# Fitting a minibinder to bacterial adenylyl-sulfate kinase

The surface this binder covers on bacterial adenylyl-sulfate kinase is made of two helical stretches, part of a strand and the neighbouring loops, with a mix of hydrophobic and polar side chains. The binder is a helical miniprotein of 74 residues.

Target sequence: MLIIFGGLPGTGKTTIARELARQLGAIYVRIDSIEQAIRDSGTVNQPLNDTGYRVAYAIAEDNLRLGRTVISDSVNPIQLSRDAWIDVAHRAQVRAAEVEVICSDPQQHRQRVETRSADINGLRLPTWEEVISREYEPWGRKHIVIDTTGRSVAESVEEIRESLPK

Starting binder: PSEEIVEAFRREVLDLGGSRELAMVLAREFRIIGNREIFLNNVRFYLDAGLGDEPEETRERIARLAARYARRLR

Every structure and binding outcome here is a computer prediction, with nothing measured at the bench. Each variant is built on, and compared with, the best design so far, called the parent. The starting binder has no reliable predicted placement on the target.

## Glutamate in place of Ala49

Basically, glutamate in place of Ala49 pushes predicted binding upward. The binder now settles into a defined position, with Glu49 on its third helix forming a salt bridge to target Arg110. Alanine cannot pair with a charge, so the new carboxylate plausibly helps locate the helix. This variant becomes the parent.

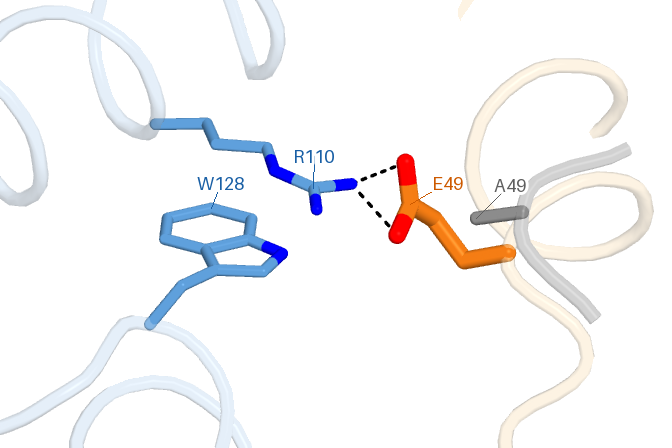
Glutamate in place of Ala49 near target Arg110 and Trp128, with the old side chain gray, the new one orange and target residues blue. Dashes in these pictures mark polar contacts in a single prediction; some don't hold up in repeat predictions, and the text doesn't count them.

## Leucine in place of Glu29, arginine of Asn42, alanine of Glu49 and Arg61

This variant's predicted binding falls far short of the parent's, and it cannot be placed with confidence. In the parent, binder Asn42 on helix 3 hydrogen-bonds to the backbone of target Ser104 and rests against Pro106. Both it and the salt-bridging Glu49 are gone. Binder Glu29 and Arg61 have no steady target contacts, making them less obvious suspects, but the four effects cannot be separated.

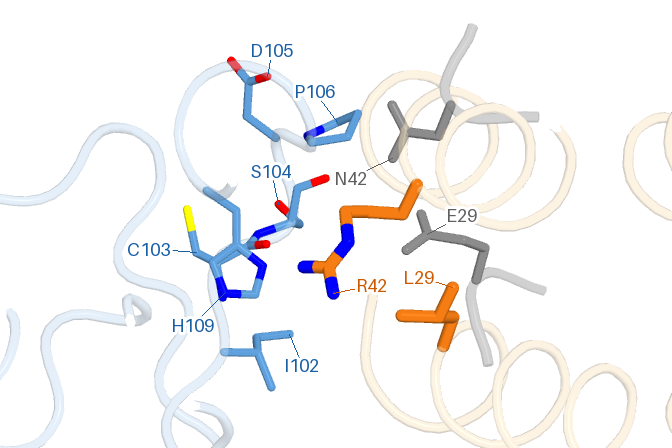
Arginine in place of Asn42 and leucine in place of Glu29, with target Ile102, Ser104 and Pro106.

## Aspartate in place of Glu29

A change on helix 2, aspartate in place of Glu29, weakens modelled binding. The side chain keeps its charge and loses one methylene, yet the binder's position becomes uncertain. Contacts do not explain this, since Glu29 has no lasting partner on the target. Aspartate's lower helix propensity is one possibility.

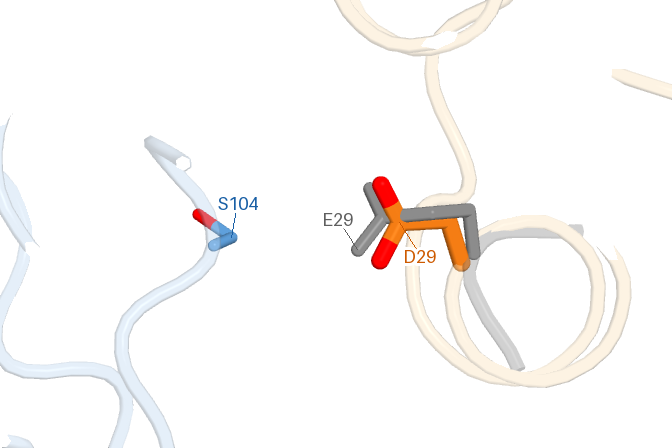
Aspartate in place of Glu29, with target Ser104.

## Isoleucine in place of Val25, leucine in place of Phe45

This form of the binder is predicted to grip the target far less tightly. In the parent, Val25 on helix 2 touches target Ile132, while Phe45 on helix 3 lies against target Pro106, Gln107 and Trp128. No dependable docking survives the swaps. Both keep their hydrophobic character, so shape probably matters: leucine lacks the flat ring, and isoleucine needs more room than valine.

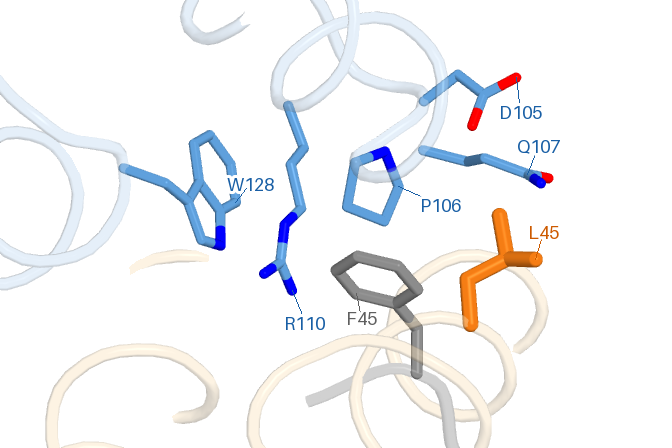
Leucine in place of Phe45, with target Pro106, Gln107 and Trp128.

## Leucine in place of Val25, tryptophan in place of Arg31

Set against the parent, this pair underperforms in computed binding. It alters two helix 2 contacts, Val25 with target Ile132 and Arg31 with target Pro138, and leaves no clear bound arrangement. Both replacements are bulkier, so crowding at either site could be responsible.

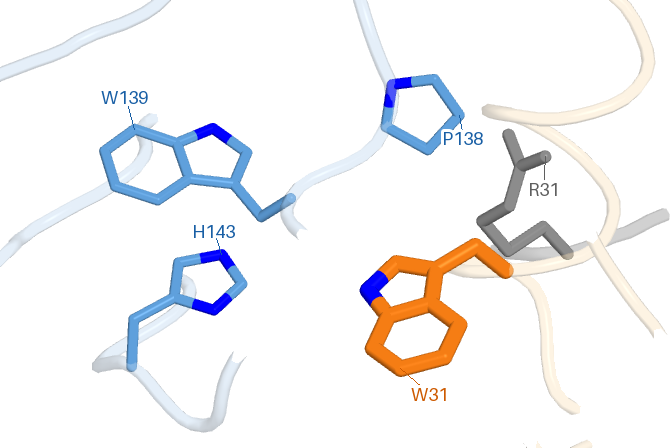
Tryptophan in place of Arg31, with target Pro138, Trp139 and His143.

## Isoleucine in place of Tyr46

Put simply, isoleucine in place of Tyr46 sends predicted binding sharply downward. The parent's tyrosine, on helix 3, leans on target Pro106, and without it the binder finds no convincing seat. Aromatic rings often pair well with proline, and a shorter, branched side chain probably cannot supply the same surface.

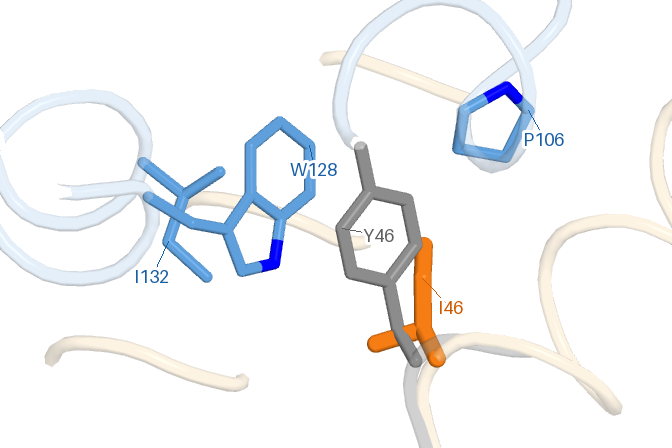
Isoleucine in place of Tyr46, overlaid on the parent's pose, with target Pro106, Trp128 and Ile132.

## Glutamate in place of Met24, arginine of Asn42, asparagine of Asp48, alanine of Glu49

The variant's modelled binding trails the parent's by a wide margin, with no settled position on the target. Three contacting binder residues change at once: Met24, which touches target Ser133, Asn42, which bonds to target Ser104, and Glu49, which pairs with target Arg110. Binder Asp48 has no consistent contact. The same mutations at 42 and 49 appear in an earlier large loss, which casts suspicion on them without isolating either.

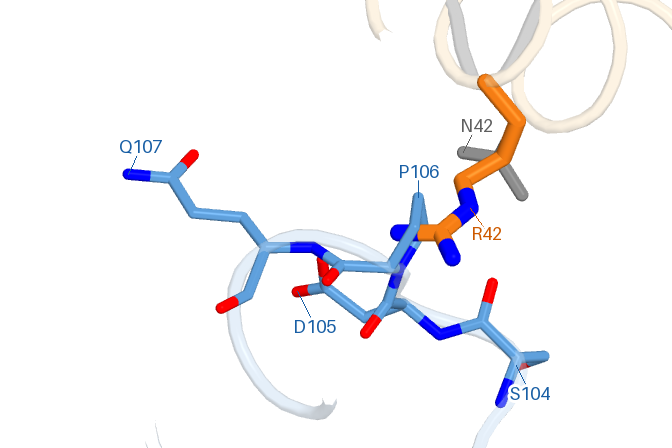
Arginine in place of Asn42, with target Ser104, Asp105, Pro106 and Gln107.

## Tyrosine in place of Ile33

A loop mutation, tyrosine in place of Ile33, greatly weakens predicted binding. Ile33 sits just after binder helix 2, against target Ser104, and with tyrosine there the complex is no longer well defined. A reasonable inference is that a large ring does not fit where the two loops meet.

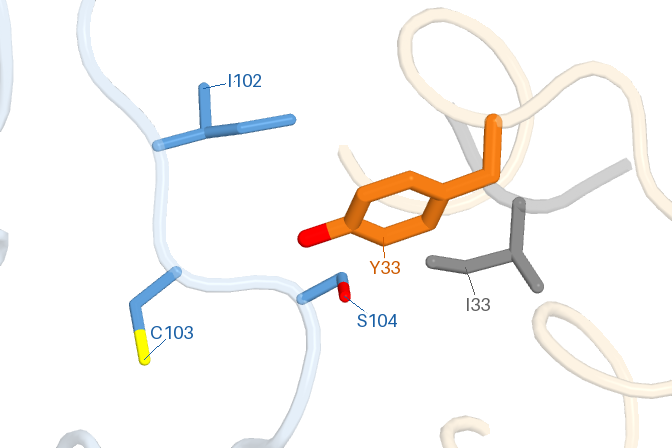
Tyrosine in place of Ile33, with target Ile102, Cys103 and Ser104.

## Glutamine in place of Glu29, phenylalanine in place of Tyr46

This form is expected to hold the target more tightly. Where Tyr46 meets only target Pro106, Phe46 also reaches Trp128 and Ile132. Dropping the hydroxyl may let the ring settle further into that hydrophobic patch. Binder Gln29, like the glutamate before it, makes no steady contact, though removing the charge could contribute. Both mutations join Glu49 in the new parent.

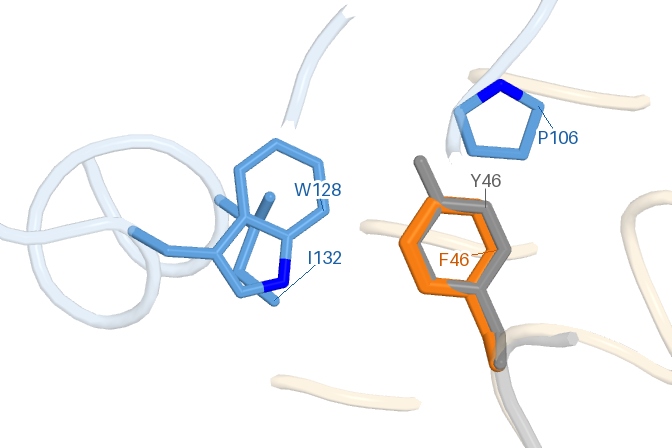
Phenylalanine in place of Tyr46, with target Pro106, Trp128 and Ile132.

## Aspartate in place of Glu49

Compared with the parent, aspartate in place of Glu49 roughly matches it in predicted binding. The shorter acid still forms the salt bridge to target Arg110, whose flexible side chain can presumably accommodate either length. The parent keeps glutamate.

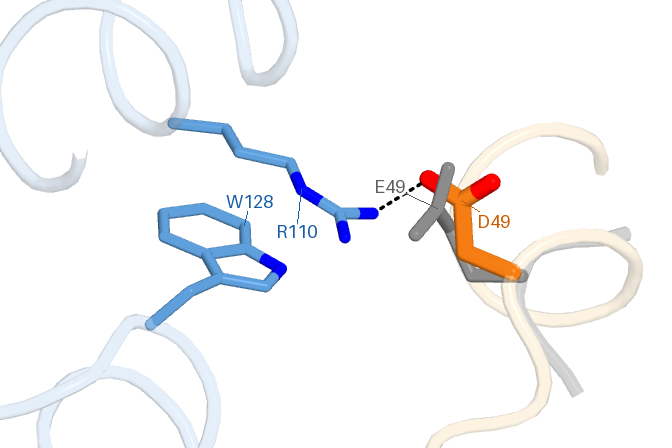
Aspartate in place of Glu49, with target Arg110 and Trp128.

## Tyrosine in place of Ile33, on the current parent

In short, tyrosine in place of Ile33 drives computed binding steeply down here too. The isoleucine contact with target Ser104 gives way to an uncertain placement. Seeing this in two backgrounds supports the idea that the loop has little room for a ring.

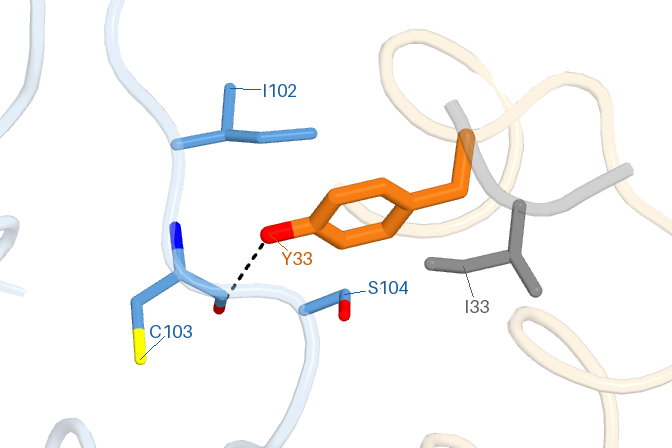
Tyrosine in place of Ile33, beside target Ile102, Cys103 and Ser104.

## Glutamine in place of Arg28, leucine in place of Ile32

This variant's predicted binding lags far behind the parent's, although it still docks. Arg28, on binder helix 2, forms a salt bridge with target Glu100 and lies against Tyr136, whereas the shorter, neutral glutamine only grazes Tyr136. Binder residue 32 just brushes target Ile102 either way, and binder Glu21 loses its contact with target Ser133. The contacts point toward the missing arginine, but it is not tested alone.

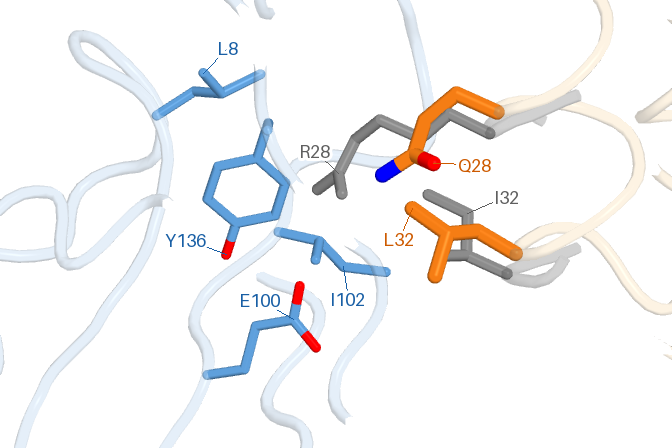
Glutamine in place of Arg28 and leucine in place of Ile32, with target Leu8, Glu100, Ile102 and Tyr136.

## Glutamate in place of Met24, arginine of Ile32 and Asn42, tyrosine of Phe46

These changes across helices 2 and 3 weaken modelled binding severely, leaving no trustworthy placement. Charges replace the neutral side chains facing target Ser133 and Arg134 (binder Met24), Ile102 (binder Ile32), and Ser104 and Pro106 (binder Asn42). Position 46 also regains its hydroxyl. Partly burying so many polar groups may be costly, though no single one can be blamed.

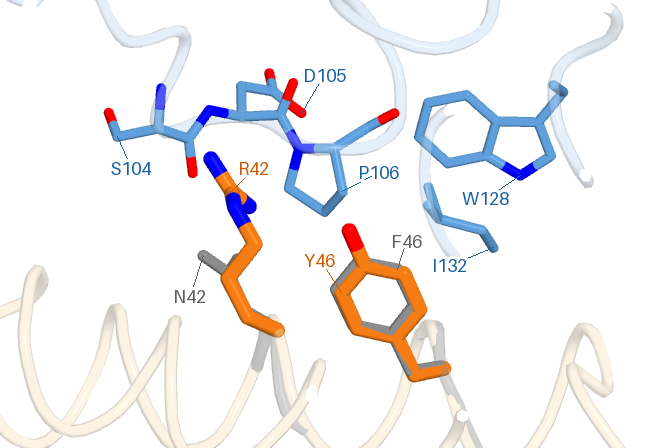
Arginine in place of Asn42 and tyrosine in place of Phe46, overlaid on the parent's pose, with target Ser104, Pro106, Trp128 and Ile132.

## Leucine in place of Met24

The form with leucine in place of Met24 is predicted to grip about as tightly as the parent. Leucine gives up methionine's contacts with target Ser133 and Arg134, while binder Arg28 picks up one with target Leu8. The loss and gain may offset each other. Methionine stays in the parent.

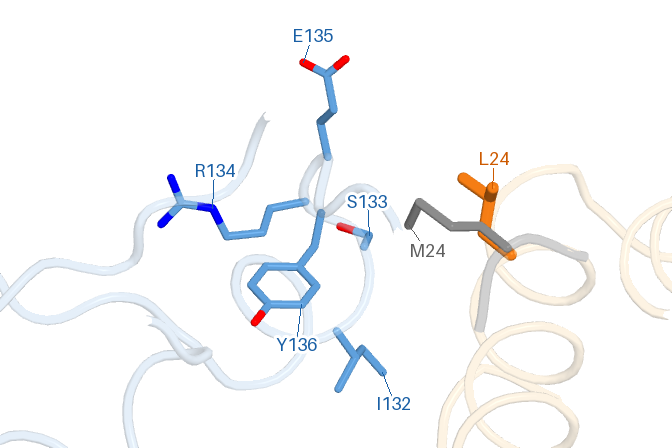
Leucine in place of Met24, with target Ile132, Ser133 and Arg134.

## Isoleucine in place of Met24, alanine of Val25 and Arg64, tyrosine of Phe45

Judged against the parent, this set outperforms it in predicted binding. Oddly, the mutated interface residues touch less. Binder Ile24 keeps target Ser133 but not Arg134, Ala25 only skims target Ile132, and Tyr45 keeps target Pro106 and Gln107 but not Trp128. Position 64, on binder helix 4, has no steady contact before or after, and the Glu49 salt bridge disappears.

The gains are at binder Arg28, which now meets target Leu8 and hydrogen-bonds to the backbone of target Ile132 and Arg134. Perhaps a smaller residue 25 lets helix 2 sit closer, but the credit belongs to the set. All four mutations carry forward.

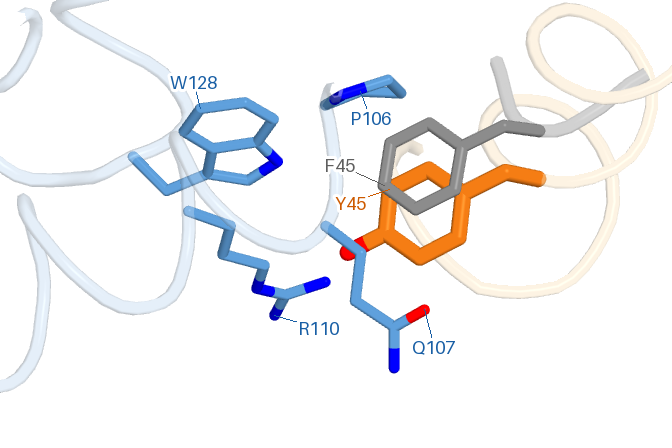
Tyrosine in place of Phe45, with target Pro106, Gln107, Arg110 and Trp128.

## Valine in place of Ile33

Basically, valine in place of Ile33 moves predicted binding up. Valine makes only glancing contact with target Ser104, but binder Gln29 gains a hydrogen bond to that residue's backbone. Meanwhile, a hydrogen bond from the backbone of binder Gly50 to target Trp128 is lost. Trimming the side chain may let the loops approach more closely, consistent with tyrosine's poor showing here. The mutation is kept.

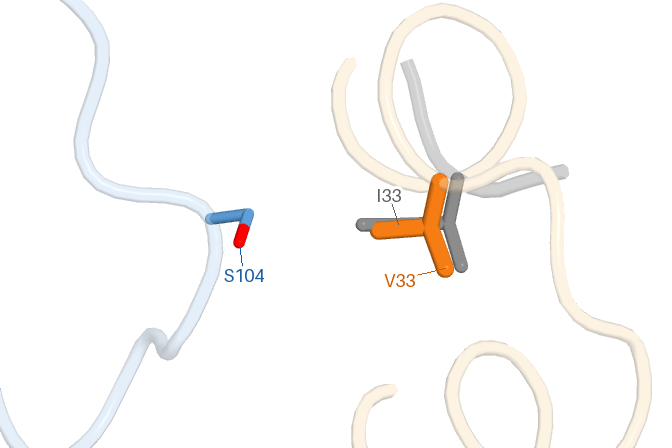
Valine in place of Ile33, with target Ser104.

## The resulting design

The Val33 variant is the best overall, with a confidently modelled interface and far better predicted binding than the start. It carries Ile24, Ala25, Gln29, Val33, Tyr45, Phe46, Glu49 and Ala64.

Final binder: PSEEIVEAFRREVLDLGGSRELAIALARQFRIVGNREIFLNNVRYFLDEGLGDEPEETRERIAALAARYARRLR

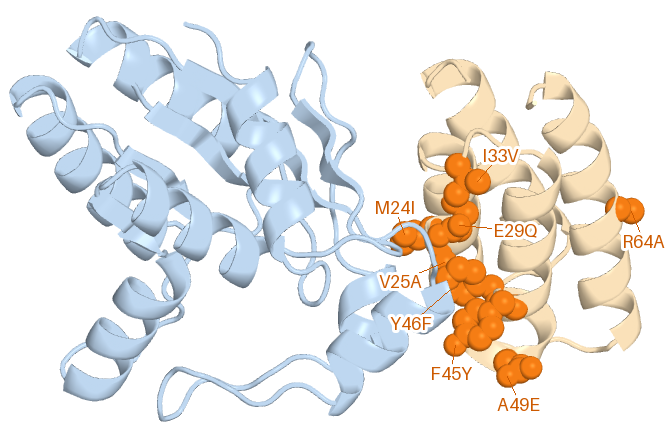
The whole final complex, with the target pale blue, the binder pale orange and side chains that differ from the start as orange spheres.

## What this target wants from a binder

On binder helix 3, the predictions favor aromatic rings at 45 and 46 around target Pro106, with Tyr45 extending to target Gln107 and Phe46 to target Trp128. They also favor keeping Asn42 for its hydrogen bond to the target Ser104 backbone. An acid at 49 helps establish the modelled complex, and either length serves, although Glu49 ends up holding target Arg110 through a backbone hydrogen bond instead of a salt bridge.

On helix 2, the favored residues also reach the target's backbone: Arg28 at Ile132 and Arg134, and Gln29 at Ser104. Around them, modest nonpolar side chains fare best: alanine at 25, isoleucine at 32 against target Ile102 and Ser104, and valine at loop position 33. Binder position 24 accepts methionine, leucine or isoleucine.

The clearest things to avoid, each predicted to hurt on its own, are tyrosine at 33, isoleucine at 46 and aspartate at 29. Larger residues at 25, leucine at 45, new charges at 24, 32 or 42, and replacing Arg28 or Arg31 also look unfavorable, though that evidence comes only from combined mutations.